# Mutating a minibinder against a bacterial DUF268 protein

The surface this binder covers on its target, a bacterial DUF268 domain-containing protein, is a largely hydrophobic stretch of strands, flanked by a helix and loops bearing polar and charged groups. The helical, 77-residue binder lays its third helix across it. Every structure and binding outcome here is computed, not measured.

Target sequence: MLERSPAKHVDIGSRIDGFAGQLSAVCPVEYIDIRPVELGLERFAMREGSLLGLPCEDRSVDSLSCLHVIEHVGLGRYGDPVDPDGSRKAALELVRVLAPGGQLAVGVPIGRERVAFTAHRIHSPLTVIGWFAELRLTEFSVVTDSGLFMRFAKPEDYADADYACGLFLFARDR

Starting binder: SKPVEELKKELAAIAEEAVSTANFEKGFEKKQEAFNRFLEKHPGLSPEEKEAVFEYMASLTVIEEAYKRRKAAEENQ

Modelled complex:
Amino acid sequence: MLERSPAKHVDIGSRIDGFAGQLSAVCPVEYIDIRPVELGLERFAMREGSLLGLPCEDRSVDSLSCLHVIEHVGLGRYGDPVDPDGSRKAALELVRVLAPGGQLAVGVPIGRERVAFTAHRIHSPLTVIGWFAELRLTEFSVVTDSGLFMRFAKPEDYADADYACGLFLFARDR
Amino acid sequence: SKPVEELKKELAAIAEEAVSTANFEKGFEKKQEAFNRFLEKHPGLSPEEKEAVFEYMASLTVIEEAYKRRKAAEENQ
């Protein structure tokens, strides 16, 4: 018998202080990282995994997040092989594991297409959406070049940004 | 600009404040407003500092969506 607790949330690689603790107060959390760390939190589990081959079945994850991770994939800084297509491949893994009716949050830097000196990629928001074309974009939020936070923003308005931060909420239809 | 260490302490204080489970919608709104005030108070953040604030704001959105799924599931039991 399933307990009456909330559905599990899976987070991929987000290294944000306090996030795991606050999220675990709402629902069980599974955290997947190539370099897992022990946090000692109630209703929190760690699991080793790579964003280029997540240890999850196709369409099996109902609630998923990946914040400031995919822009680093394939640049060789985390023991991963150099792969110019790493961010796209990582995005496709997120698409693969997301269940029907599932929700995904992706956080990445956005703007003019380039590789930044700090060893991460910057992509047009339209490029990001294209990787997730199988999913429906339900909301886009942004911290603009000038440091203004805007919910329900239009992704196309930030394709020429210098260095904005985009949060994309996607859903897979049932 | 503010010393980096002092900025990080201010940001962490906002991030560590719990969101009330009794009224998640109001609690999320209040915390988002706190992060917005932080951004307004600190013009000229470096890309890395801006990303740090964004990560907290993004994490707050993830938590809000998890809460909504929980409430929807409870109503459909």

Each candidate is compared with its parent, the best design so far. Residues belong to the binder unless labelled as the target's.

## V53L and E55L

The predicted affinity with V53L and E55L exceeds the parent's. On helix 3, E55 lay against target I16 and H68, whereas L55 meets target L67 and H68. Removing a charge from these partly greasy surroundings plausibly helps. Neither valine nor leucine at 53 holds a lasting contact here, though either mutation could contribute. Both carry forward.

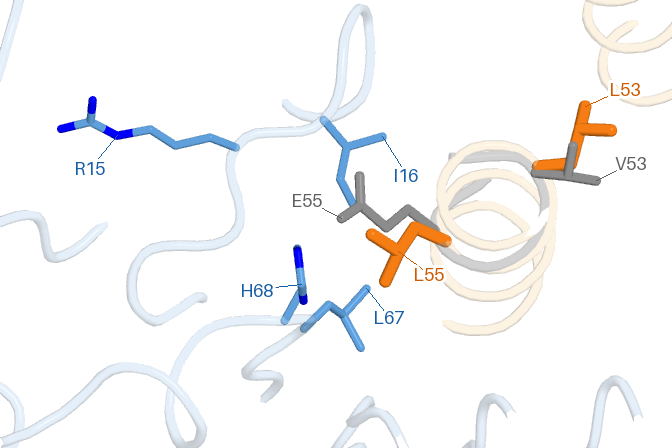
E55L and V53L near target I16, L67 and H68, with old side chains gray, new ones orange and target residues blue. The close-ups each come from a single predicted structure, whose polar contacts are dashed; the text goes by what most predictions agree on, which may be fewer bonds.

## L39V, K50H and F54W

Modelled binding after L39V, K50H and F54W is far worse than the parent's, and no reliable pose emerges. In the parent, L39 touches target G147, K50 hydrogen-bonds to the target D145 backbone, and F54 nestles among target V143, C165 and L167. Tryptophan may be too bulky there, but all three mutations disturb contacts. The parent stays.

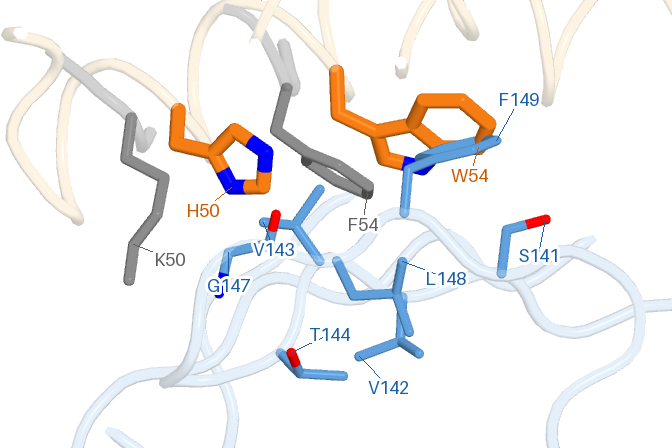
F54W and K50H laid onto the parent's pose, near target V143, T144 and G147.

## F28E, Q32F and M57F

Relative to the parent, F28E, Q32F and M57F make a far poorer predicted binder, with no trustworthy placement on the target. All three original residues lean on target F149, and F28 also meets target R151. Adding a charge and bulky rings around that aromatic side chain may spoil the fit. None is kept.

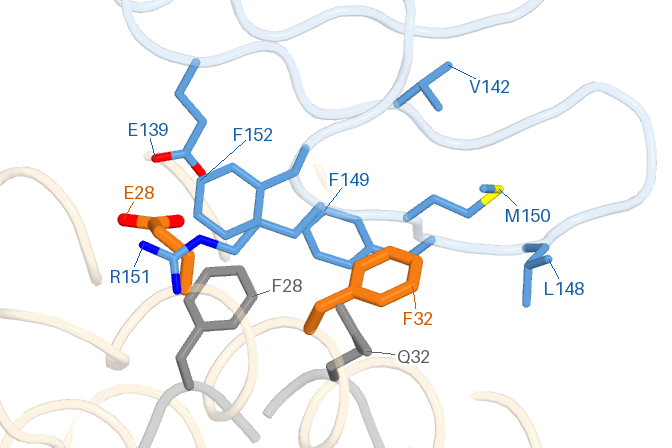
F28E and Q32F laid onto the parent's pose, near target F149 and R151.

## A12Q and E65I

For A12Q with E65I, the computed effect on binding is strongly unfavorable. On helix 1, A12 only grazed target Q22, while Q12 reaches target D17. I65 trades glutamate's faint contact with target Q103 for target L169. Elsewhere, F28 loses target F149 and R151, and F35 loses target V143. Those losses may matter, but cannot be assigned to either mutation. The parent stands.

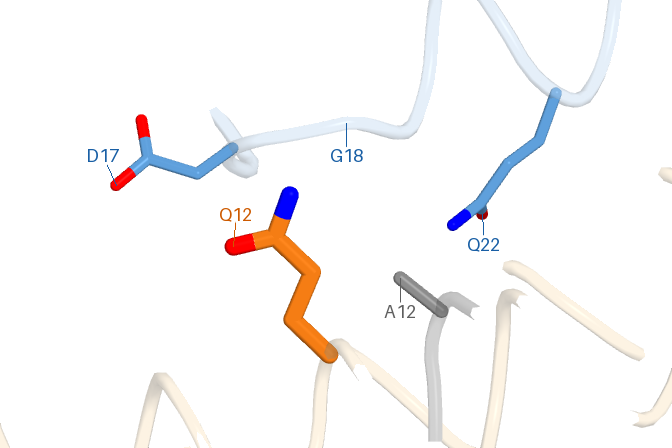
A12Q near target D17, G18 and Q22, with the old binder laid onto the new pose.

## F54M, L55I and E65Y

Benchmarked against the parent, the F54M, L55I and E65Y variant ranks lower for predicted binding. M54 keeps target V143 and C165 but misses the ring's reach to target F149, G166 and L167. The branched I55 swaps target L67 for I16. Y65 hydrogen-bonds to target E139 and touches target L169, apparently without compensating. The set is dropped.

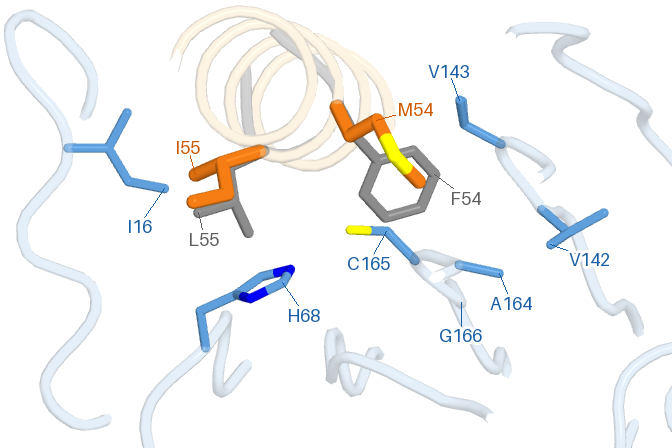
F54M and L55I near target I16, H68, V143 and C165.

## A12Q, K31I and P47K

Once A12Q, K31I and P47K are made, the binder is expected to grip more tightly than the parent. Q12 extends to target D17 and G18, with a backbone hydrogen bond to target Q22. Position 31 stays off the interface. K47 keeps proline's contact with target Y163, despite nearing the like-charged target R114. Meanwhile, Q32 gains hydrogen bonds to the backbone of target G147 and F149.

These new polar contacts may explain the gain. Evidently A12Q can be accommodated, which casts suspicion on its earlier partner, E65I. All three mutations join the parent.

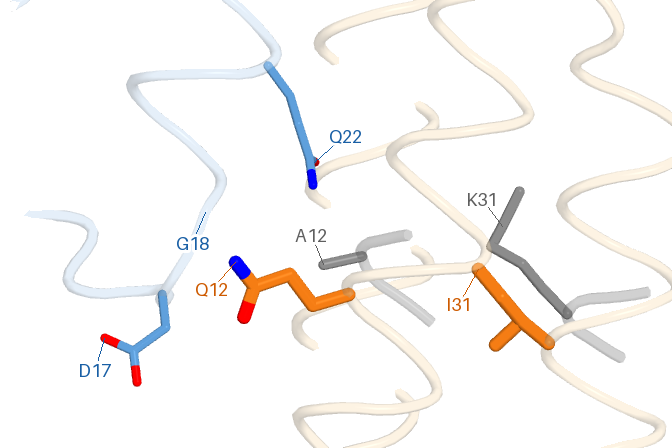
A12Q and K31I, with target D17, G18 and Q22 and the old binder laid onto the new pose.

## E16A, Q32R and E51L

The predicted affinity with E16A, Q32R and E51L roughly equals the parent's. A16 settles closer to target Q22, while R32 gives up glutamine's backbone hydrogen bonds. L51 retains target H68 but loses the hydrogen bond to target Y163. Those bonds seem dispensable, or are offset by gains such as K50 bonding to the target D145 backbone. The parent is unchanged.

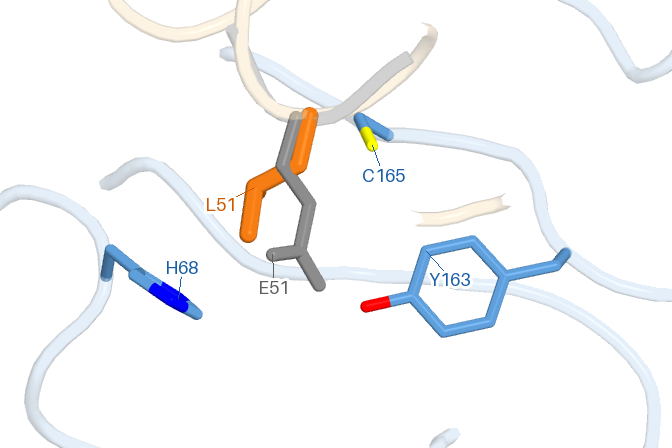
E51L near target H68, Y163 and C165.

## V19S and N76W

Modelled binding after V19S and N76W is on par with the parent's. V19 only brushed target Q22 and V26, and serine still brushes the former. Position 76, at the end of helix 3, stays clear of the target either way, so its new ring finds no partner. Neither is adopted.

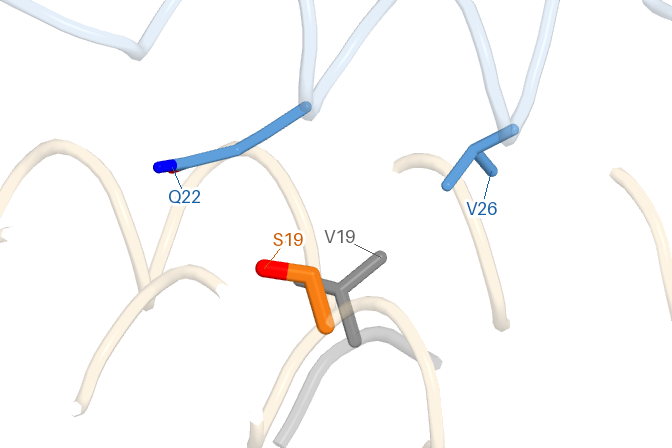
V19S near target Q22 and V26.

## F54L and E65Y

Relative to the parent, F54L and E65Y give an equivalent predicted binder. The smaller L54 keeps target V143 and C165 and adds H68, while losing target G107, G166 and L167. Y65 again bonds to target E139 and meets target L169. The ring at 54 is thus replaceable in this combination, perhaps with help from tyrosine. The parent remains.

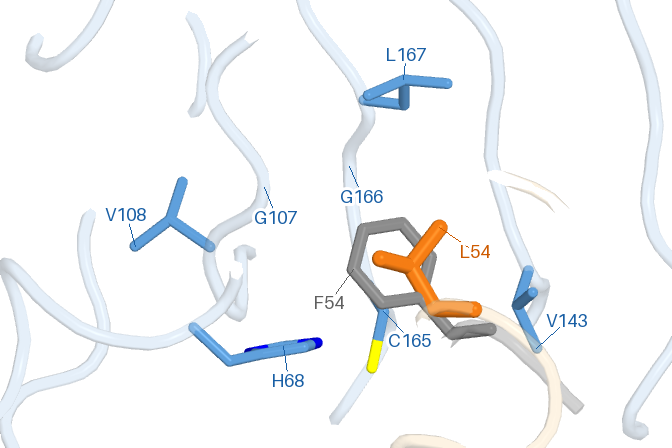
F54L near target H68, V143, C165 and L167.

## E51R and A58L

For E51R with A58L, the computed effect on binding is unfavorable. R51 hydrogen-bonds to target H68 and Y163, so it keeps glutamate's partners despite reversing the charge. A58 fitted against target L67 and L167; L58 shifts to target G107 and L167, and F54 loses the latter. Crowding by leucine is a reasonable, unproven explanation. Both are discarded.

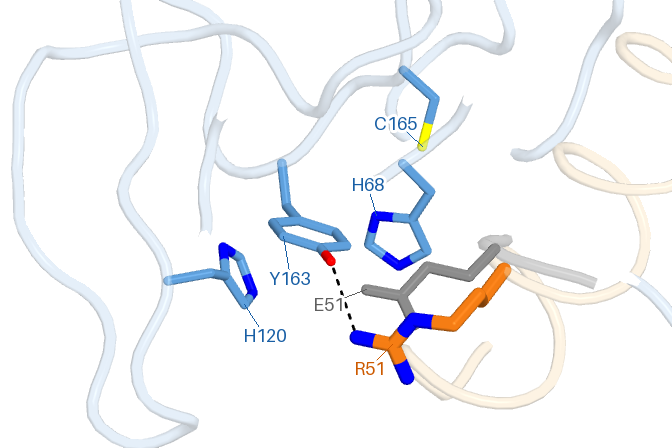
E51R near target H68, H120 and Y163.

## E51N, E64K and R69S

Benchmarked against the parent, the E51N, E64K and R69S variant ranks about equally for predicted binding. N51 hydrogen-bonds to target H68 and Y163 without needing a charge. S69 keeps the bond to target Q103 but leaves target S63. K64 turns a salt bridge with target R151 into a like-charge encounter, while E25 picks up that arginine, possibly compensating. Nothing carries forward.

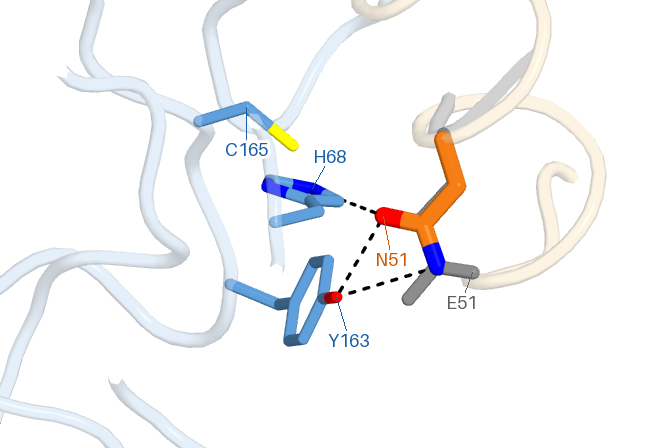
E51N near target H68, Y163 and C165.

## F54K, Y56S and A66S

Once F54K, Y56S and A66S are made, the binder is expected to grip far more loosely than the parent, in a shifted pose. K54 hydrogen-bonds to target backbone but puts a charge beside target V143 and C165, probably at a cost. S56 loses tyrosine's bond to the target D17 backbone and most of its contact with target I16. Position 66 remains marginal. The parent is retained.

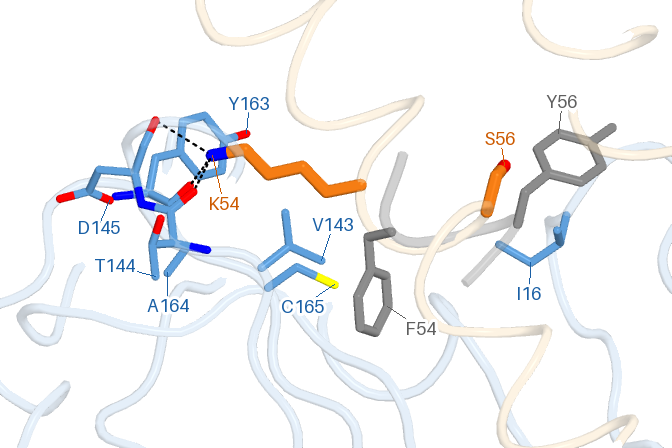
F54K and Y56S near target I16, V143, D145 and C165.

## A15V, E16T and L45M

The predicted affinity with A15V, E16T and L45M about matches the parent's. Where the old residues skimmed target Q22, V15 rests against it and T16 hydrogen-bonds to it. In the loop, M45 adds target G147 to leucine's contact with target S146. These extra contacts at the rim seem to buy little, and the mutations are left behind.

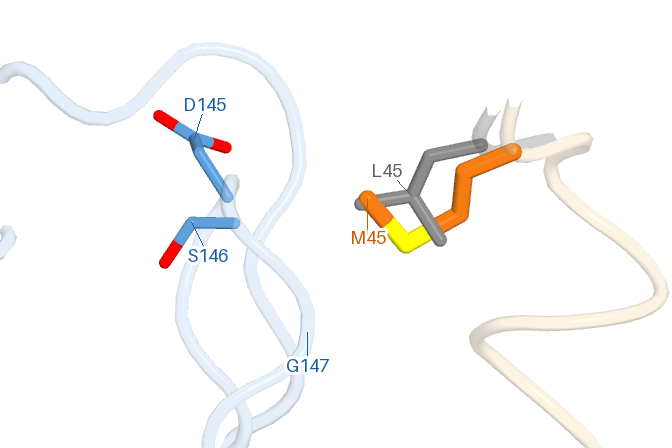
L45M near target D145, S146 and G147.

## E16Q, F54Q and E64D

Modelled binding after E16Q, F54Q and E64D is level with the parent's. Position 16 still just grazes target Q22. Q54 keeps target V143 and C165 and hydrogen-bonds to target H68 and the G166 backbone, which may repay the cost of burying an amide. The shorter D64 loses target R151, and E25 again takes over. The parent stays.

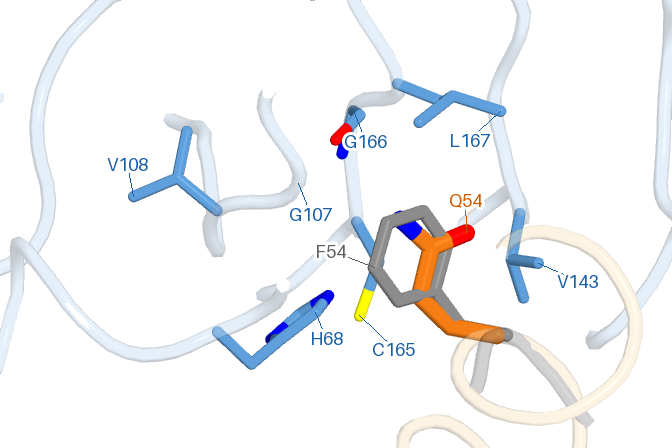
F54Q near target H68, V143, C165 and G166.

## L45D, E64R and R69M

Relative to the parent, L45D, E64R and R69M make a much poorer predicted binder, without a dependable pose. L45 touched target S146, E64 paired with target R151, and R69 bonded to target Q103, which methionine's side chain is ill-suited to do. Since lysine was tolerated at 64, charge reversal alone is an unconvincing explanation. None is kept.

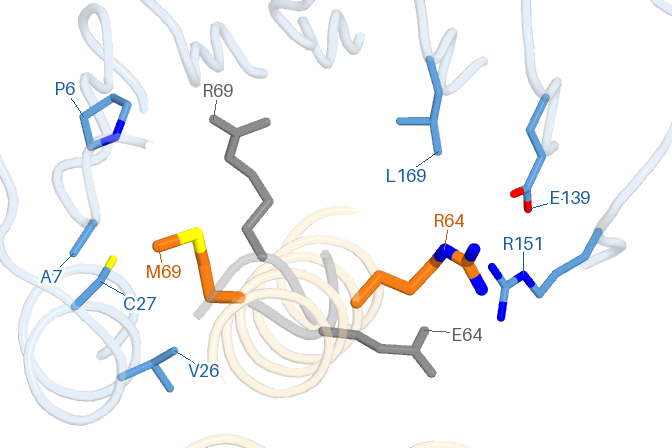
R69M and E64R laid onto the parent's pose, near target V26, R151 and L169.

## Q12E and V19F

For Q12E with V19F, the computed effect on binding is unfavorable. E12 loses target D17 and G18 and the bond to target Q22, plausibly because the aspartate repels it. F19 loses valine's light contacts, and Q32 loses its hydrogen bonds to target backbone. The parent is kept.

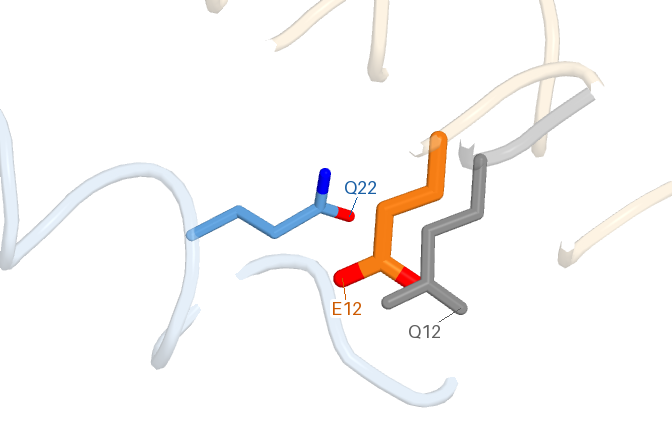
Q12E near target Q22, with the old binder laid onto the new pose.

## L45A, L53Y and Y56F

Benchmarked against the parent, the L45A, L53Y and Y56F variant ranks about equally for predicted binding. A45 lets go of target S146. L53 touches target V143 and G147 in this parent, while Y53 spans target V143 and F149. F56 keeps target I16 without the bond to target D17, suggesting the ring matters more than the hydroxyl. These are not adopted.

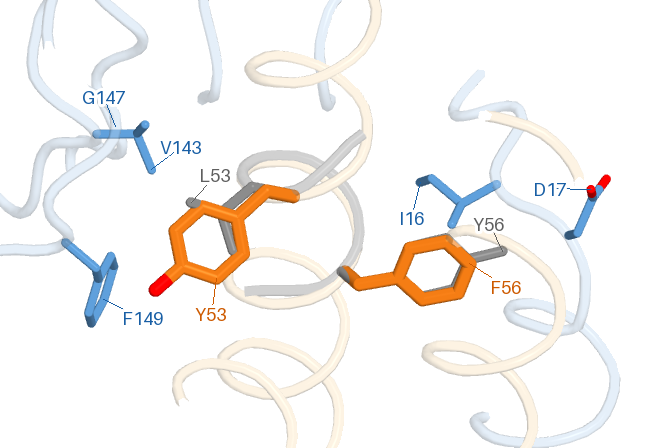
L53Y and Y56F near target I16, D17, V143 and F149.

## What this target wants from a binder

The best design carries A12Q, K31I, P47K, V53L and E55L. Its predicted binding is far better than the starting binder's, with a confidently modelled interface.

Final binder: SKPVEELKKELQAIAEEAVSTANFEKGFEKIQEAFNRFLEKHPGLSKEEKEALFLYMASLTVIEEAYKRRKAAEENQ

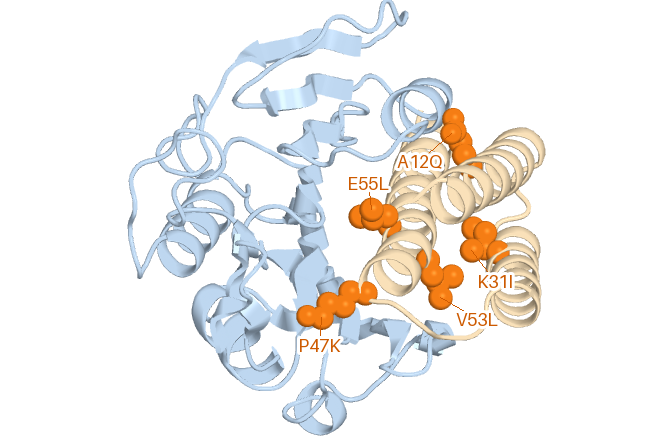
The final complex, target pale blue and binder pale orange, with side chains that differ from the start as orange spheres.

The predictions favor a mostly hydrophobic face on helix 3. F54 sits among target V143, C165 and L167, with L53 beside it, while L55 and an aromatic residue at 56 cover target I16. A small A58 meets target L67 and L167, and V62 and I63 cover target F19. F28 and M57 flank target F149. Position 54 also accepts leucine or glutamine in the combinations tried.

Around this core, they favor a neutral glutamine at 12 near target D17, and keeping K50 near target D145 and a hydrogen-bonding residue at 69 near target Q103. Positions 16, 51 and 64 look more forgiving, and extra rim contacts bring no reliable gain.

Combinations with tryptophan, lysine or methionine at 54, leucine at 58, serine at 56, isoleucine at 65 or glutamate at 12 are disfavored, as are wholesale changes around target F149 and the L45D, E64R and R69M set. Every mutation was tried alongside others, so these preferences remain inferences.